# Nanobody substitutions at the surface of ribosomal protein L7AE

The target, large-subunit ribosomal protein L7AE from Eubacteriales: MSGSVFHLLGLSQRAGKTVSGDFAVRENIIKGKVKLLIIAADTSERIKQEYIRIGQSKKVTTKIAFTKHELGSALGKSPRAAVAIMDPNFARGIESLLEGGEA

The starting binder, a nanobody of 126 residues: EVQLVESGGGVVQPGGSLRLSCAASGFTSRILGLHWVRQAPGKGPEWVSSIVVILDLTLYADSVKGRFTISRDNSKNTLYLQMNSLRPEDTALYYCARTDPDSKIYYDVFDGFDYSSQGTLVTVSS

Structure prediction before any mutation:
């Protein structure tokens, strides 16, 4: 299940449909381009709440899942506090897998 | 022990169609994804399309959306790629691939794939 999410994250990154890094994520949320926001569970509570607030202001589906290291590894990058999915198909697939596994 | 064998490639004119097949032997374990990847002469590999098996979710690269359709037939352990409205830039060696639950790193999708060794050549030219 976790491997399926990481698989889709990797595909999304390869397809150019994933953004990571604090400035890039916030900017794309503001521009209305983000379909799903994933916040690493080991991100500080203050930072999590900041991401949640900006996501909610643009009605972006937001999930807390995985560690910063896991998110970074899935994208072939250093640890990431948050990852934004820009494509509705990737977002739907990832969201479905997260909800199925998080029950 | 799992073997993937592609077929269906050939020479076709622009605007034409081909259907690629990928037959699998020894698929008895669960798999996460089934994929088509292509490599044009002198270029690196390019992801084309995938099925996320658990969700039966199909995904396409922007370059092929609306022209290619990925599908599978579980009774025959066969993956298909229907390619319509072919263009010269679709010329490539096409590989099918799979990923399984034991794959732990997806930062480069191609590093986590189990590819066939052969591929099937598609040539689109006048």
């Amino acid at each position: 299940m976790s491997g399926s999410v990481f698989h889709l994250l990797g595909l999304s990154q390869r397809a150019g449909k994933t953004v990571s890094g604090d400035f890039a994520v916030r900017e794309n949320i503001i521009k209305g381009k983000v379909k799903l926001l994933i916040i690493a569970a080991d991100t500080s509570e203050r930072i999590k709440q900041e991401y949640i607030r900006i996501g909610q202001s643009k009605k972006v589906t937001t999930k807390i899942a995985f560690t910063k290291h896991e998110l970074g590894s899935a994208l072939g990058k250093s640890p990431r506090a948050a990852v934004a999915i820009m494509d509705p198909n990737f977002a739907r697939g990832i969201e479905s897998l997260l909800e199925g596994g998080e029950a | 022990e799992v073997q993937l064998v592609e077929s269906g490639g050939g020479v076709v004119q622009p605007g034409g169609s081909l259907r690629l097949s990928c037959a699998a032997s020894g698929f008895t374990s669960r798999i996460l994804g089934l994929h088509w990847v292509r490599q044009a002469p002198g270029k690196g590999p390019e992801w084309v399309s995938s099925i996320v098996v658990i969700l039966d979710l199909t995904l396409y690269a922007d370059s092929v959306k609306g022209r290619f359709t990925i599908s599978r037939d579980n009774s025959k352990n066969t993956l298909y790629l229907q390619m319509n409205s072919l263009r010269p830039e679709d010329t490539a060696l096409y590989y099918c691939a799979r990923t399984d639950p034991d794959s732990k790193i997806y930062y480069d999708v191609f590093d986590g794939f189990d590819y066939s060794s052969q591929g099937t050549l598609v040539t689109v030219s006048s």

Residues are numbered sequentially along each chain, not by an antibody scheme. The site is mostly helical and takes in three stretches of the target: Gly3 to Lys17, Ser73 to Gly76, and Asp87 to Leu97. Every verdict on binding comes from a prediction, and the structures too are computed rather than measured.

Each round alters the working design, meaning the best binder so far.

## Around the target's first helix and residues 89 to 97

Binder His35 only grazes target His7 and Leu11. Would ordering His35Asn give a better binder?

No, the prediction is an equivalent one, and His35 stays. Asn35 forms a hydrogen bond to target His7, which may do little more than replace bonds to water.

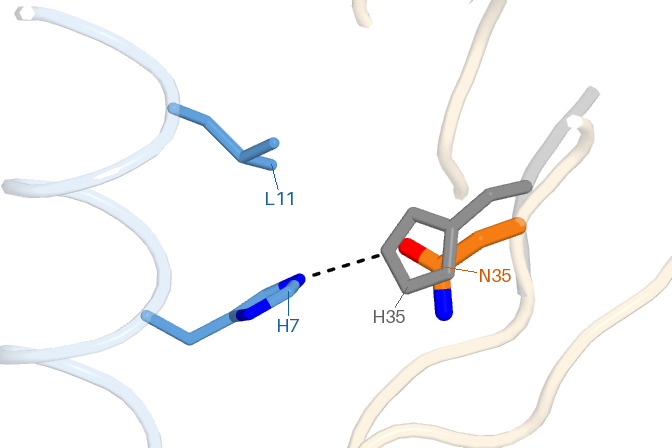
His35Asn beside target His7 and Leu11, with the old side chain gray, the new one orange and target residues blue. Here and below, any dashes link polar atoms that lie close in one sampled model; the description keeps to bonds found in a majority of the models.

The next round pairs that lightly engaged histidine with binder Phe110, which rests against target Arg14. How is binding affected by His35Gln + Phe110Gln?

Negatively, in the model, so neither is kept. The variant cannot be placed reliably on the target. Losing the ring against the arginine may be the cause, but this round cannot separate the two substitutions.

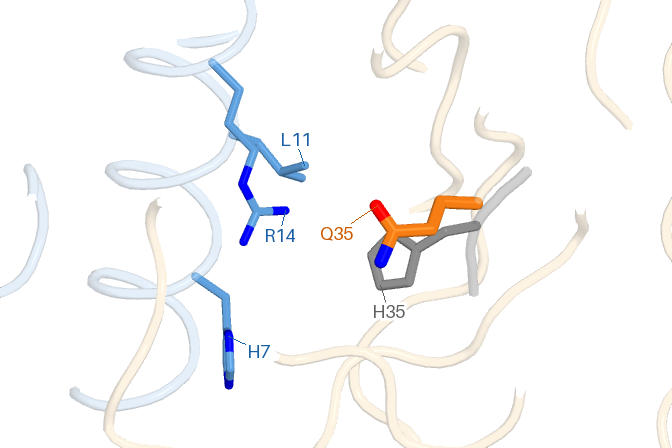
His35Gln with target His7, Leu11 and Arg14.

Binder Leu55 lies against target Gly93, Ser96 and Leu97. Is the binder weaker or stronger with Leu55Phe?

Weaker, by prediction, and Leu55 remains. No dependable arrangement emerges, though a rigid ring may be too bulky this close to the helix.

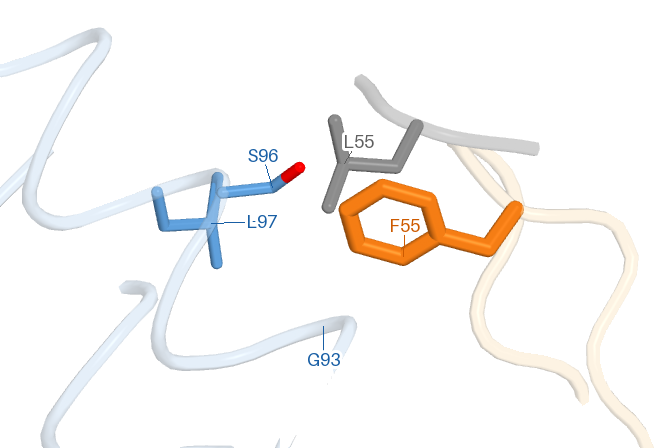
Leu55Phe with target Gly93, Ser96 and Leu97.

On the same helix, target Asn89 and Phe90 meet binder Leu59. How would you characterise the effect of Leu59Asp?

Very unfavorable: predicted binding suffers greatly, and the substitution is dropped. The new contacts are uncertain, but a carboxylate is costly to strip of water and probably a poor partner for the target's phenyl ring.

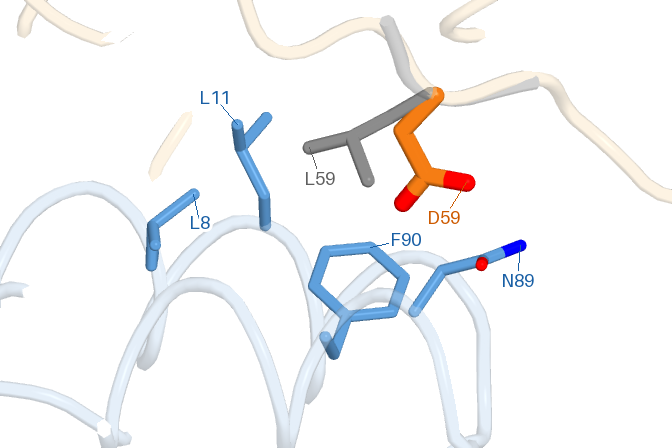
Leu59Asp, overlaid on the earlier design's pose, with target Leu8, Leu11, Asn89 and Phe90.

Binder Val52 touches target Leu8 in the first helix. How would you rate Val52Ile?

Most likely beneficial, according to the prediction, and it enters the working design. Ile52 still meets target Leu8, while binder Leu57 gains contact with target Asn89 and binder Tyr106 with target Ala74. The added carbon plausibly fills the hydrophobic space better while preserving valine's branched shape.

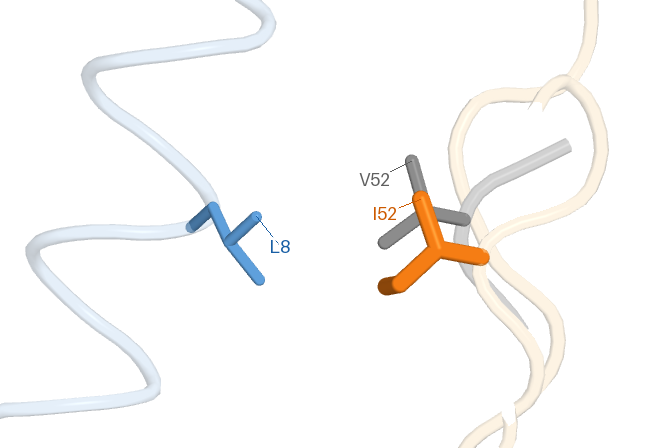
Val52Ile with target Leu8.

In this working design, binder Leu32 sits against target Ser4 and His7. Does Leu32Phe strengthen binding?

Yes, computed binding strengthens, and Phe32 is carried forward. The ring touches target Ser4 and Leu97, and binder Leu55 regains its starting contact with target Ser96. A broader hydrophobic side chain may better cover the area where the two helices meet.

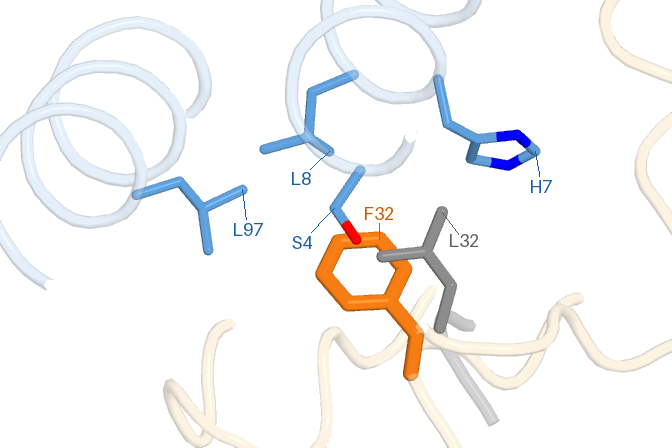
Leu32Phe with target Ser4, His7, Leu8 and Leu97.

## Around target Arg14

Binder Phe110 still leans on target Arg14. Would ordering Phe110Asp give a better binder?

No, a far worse one is predicted, so Phe110 stays. Although aspartate could in principle pair with arginine, the model finds no convincing placement. Both variants with a polar residue here fare worse, which suggests that a ring suits this side of the arginine.

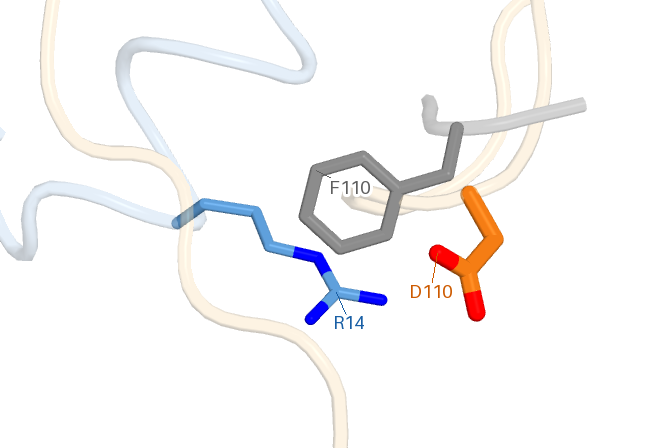
Phe110Asp, overlaid on the earlier design's pose, with target Arg14.

Binder Val109 nestles among target His7, Gly10, Leu11 and Arg14. How is binding affected by Val109Gln?

Very negatively, by prediction, and valine is retained. The variant's contacts cannot be trusted. Glycine leaves a shallow hollow on a helix, which probably accepts a compact nonpolar group more readily than a long amide.

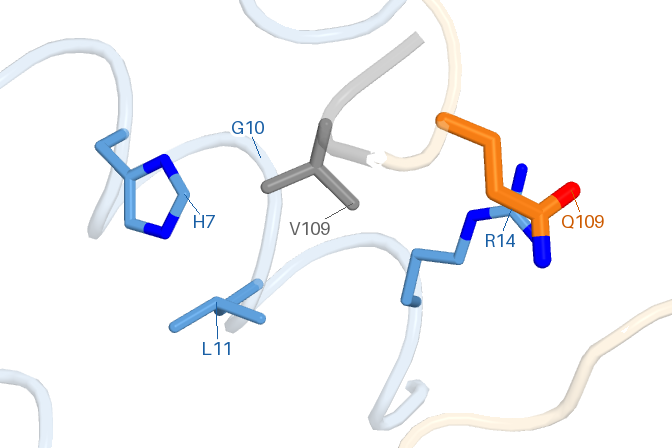
Val109Gln, overlaid on the earlier design's pose, with target His7, Gly10, Leu11 and Arg14.

## Near target Asn89 and Ser4

Binder Leu59 continues to cover target Asn89 and Phe90. Is the binder weaker or stronger with Leu59Arg?

Much weaker in the model, so Leu59 stays. No reliable complex is available to inspect. Since both charges fare badly here, the position seems to need hydrophobic packing.

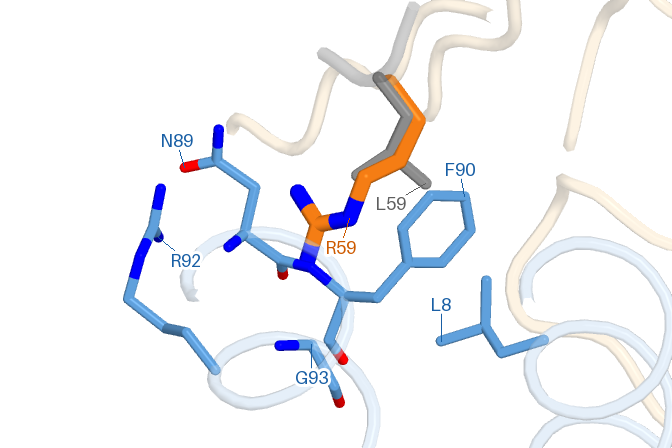
Leu59Arg, overlaid on the earlier design's pose, with target Leu8, Asn89, Phe90, Arg92 and Gly93.

Binder Leu57 touches target Asn89, and the backbone of binder Pro101 hydrogen-bonds to target Ser4. How would you characterise Leu57Met + Pro101Ile?

Very favorable: predicted binding improves greatly, and both join the working design. Met57 lies on target Arg92 and Gly93, while Ile101 only brushes target Ser4 and His7. Binder Tyr107 also gains a hydrogen bond to target Gly76, backbone to backbone. Flexible methionine may follow the helix surface better, and removing proline may let the binder's loop settle, but neither can be credited alone.

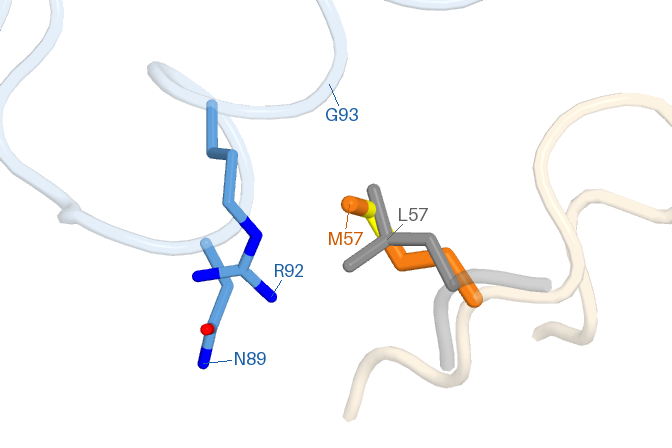
Leu57Met with target Asn89, Arg92 and Gly93.

## Along the target's first helix

Binder Phe32 now rests on target Ser4, His7 and Leu8. How would you rate Phe32Pro?

Most likely very harmful to modelled binding, and it is set aside. Pro32 holds no consistent contact with the target, although binder Phe113 now reaches target His7. Proline removes the ring's broad surface and may also distort the loop.

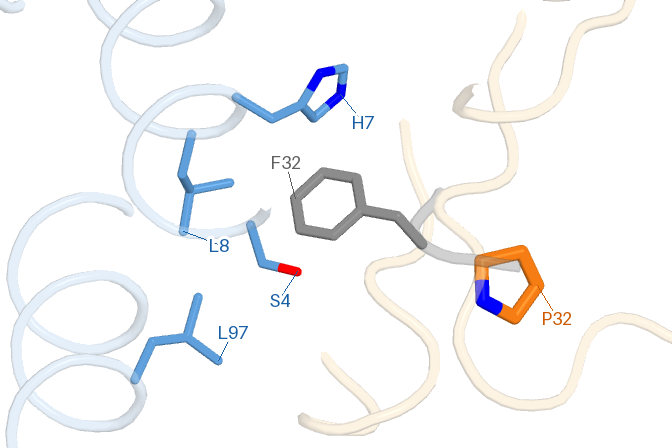
Phe32Pro with target Ser4, His7, Leu8 and Leu97.

Binder Ile101 skims target Ser4 and His7, while binder Ile105 presses on target Gly3, Phe6 and His7. Does Ile101Pro + Ile105Pro strengthen binding?

No, binding is expected to get much weaker, and both isoleucines stay. Pro101 recovers its backbone bond to target Ser4, but Pro105 touches only target Phe6 and His7, and binder Tyr107 loses target Ser73. The prolines may constrain the loop unfavorably, though the share of each is unknown.

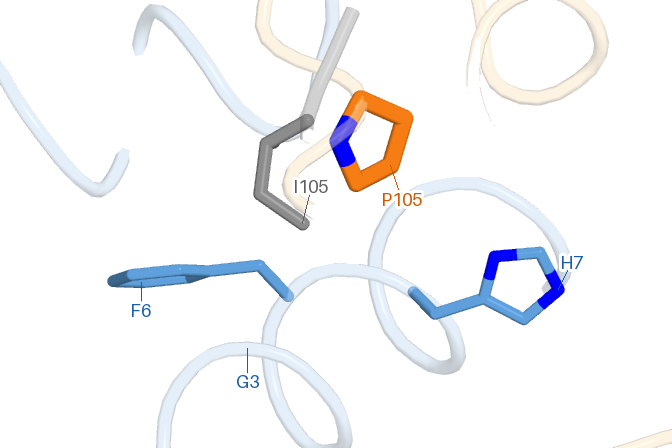
Ile105Pro with target Gly3, Phe6 and His7.

Binder Ser103 makes only glancing contact with target His7. Would ordering Ser103Ala give a better binder?

No, an equivalent one is predicted, and serine remains. Alanine meets the histidine just as lightly, so the hydroxyl appears to contribute little.

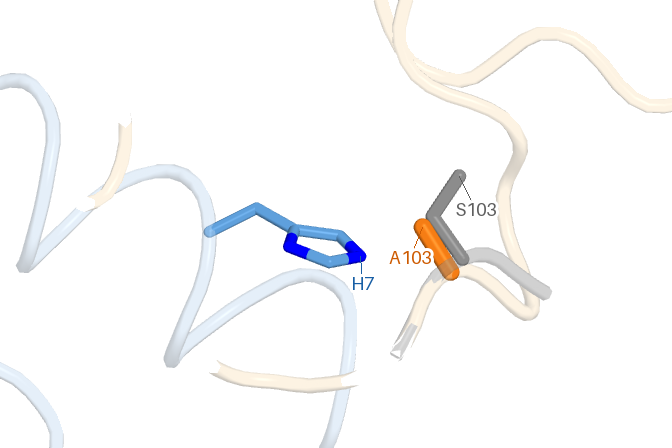
Ser103Ala with target His7.

Binder Asp108 forms a salt bridge with target Arg14. How is binding affected by Asp108Arg?

Negatively, as computed, so Asp108 is kept. Arg108 finds no lasting partner. The backbones of binder Asp100 and Ile101 gain hydrogen bonds to target His7, and binder Tyr106 replaces Ile105 against target Phe6. Meanwhile, binder Met57 loses its packing against target Arg92, as does binder Thr99 against target His7. The likeliest cost is the exchange of an attractive charge pair for a repulsive one.

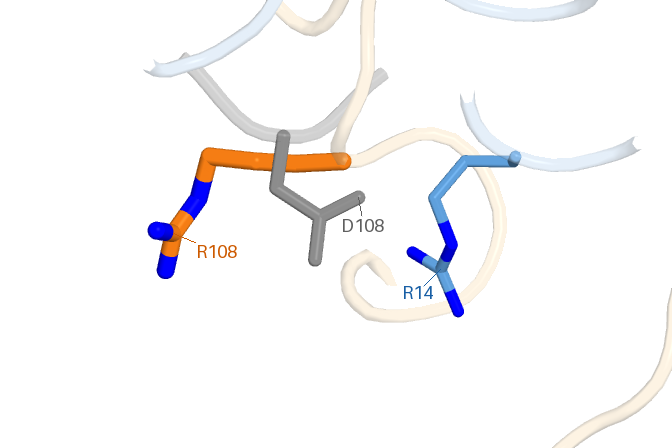
Asp108Arg with target Arg14.

Binder Phe32 still spans target Ser4, His7 and Leu8. Is the binder weaker or stronger with Phe32Thr?

Far weaker, by prediction, and the ring stays. Thr32 scarcely reaches target Ser4. Binder Ile54 shifts from target Leu97 to Met1, binder Thr99 loses its packing on target His7, and the backbone bond to target Gly76 disappears. Together with leucine and proline, threonine suggests that this position rewards a large nonpolar surface.

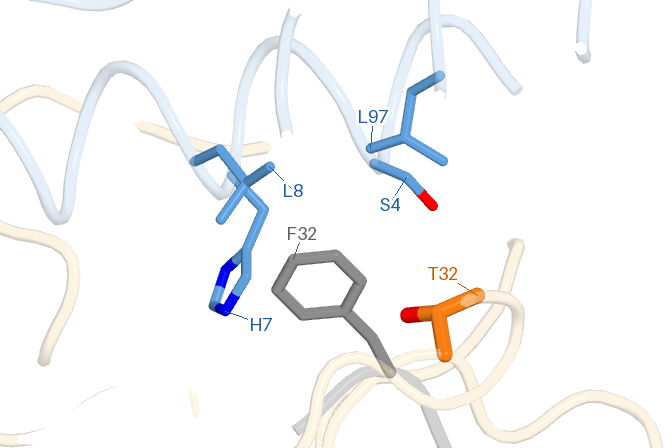
Phe32Thr with target Ser4, His7, Leu8 and Leu97.

## Beside target Gly76

Binder Tyr107 lies against target Ser73 and Gly76, with a backbone hydrogen bond to the latter. How would you characterise Tyr107Lys?

Neutral: predicted binding is essentially unaltered, and tyrosine stays. Lys107 loses target Ser73 but keeps both the packing and the bond at Gly76. That bond needs no particular side chain, which may explain the tolerance.

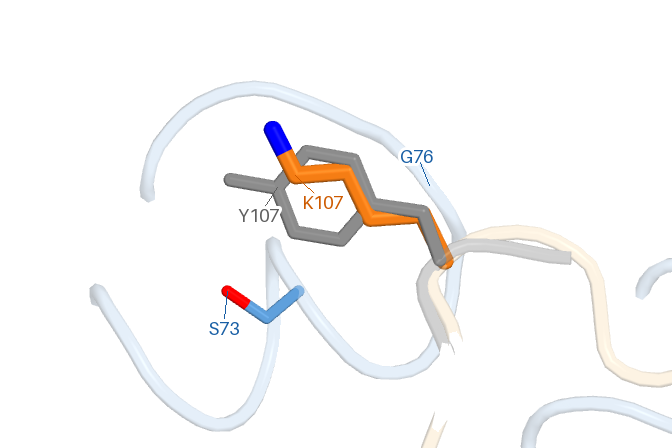
Tyr107Lys with target Ser73 and Gly76.

## The whole interface

The best design of the series carries Leu32Phe + Val52Ile + Leu57Met + Pro101Ile. It is predicted to bind far better than the start, and its interface is modelled with confidence.

Its sequence: EVQLVESGGGVVQPGGSLRLSCAASGFTSRIFGLHWVRQAPGKGPEWVSSIIVILDMTLYADSVKGRFTISRDNSKNTLYLQMNSLRPEDTALYYCARTDIDSKIYYDVFDGFDYSSQGTLVTVSS

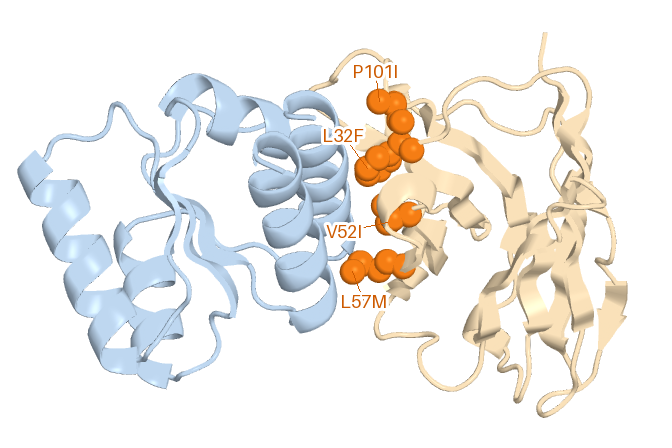
The final complex, with the target pale blue, the binder pale orange and side chains that differ from the start as orange spheres.

The predictions favor well-fitted hydrophobic side chains along the target's first helix: an aromatic ring at binder position 32, isoleucine at 52 against target Leu8, compact valine at 109 over target Gly10, and phenylalanine at 110 against target Arg14, with aspartate at 108 supplying the opposite charge. Against target residues 89 to 97, they favor leucines at binder positions 55 and 59. Binder Met57 and Ile101 are supported as a pair. Binder Trp47 and the salt bridges from binder Asp62 and Lys65 to target Lys17 and Asp87 feature in both the starting and final interfaces but go untested.

Binder positions 35, 103 and 107 tolerate the single substitutions tried. The predictions argue against charge at 59, polar replacements at 109 or 110, small residues at 32, phenylalanine at 55, arginine at 108, and prolines together at 101 and 105.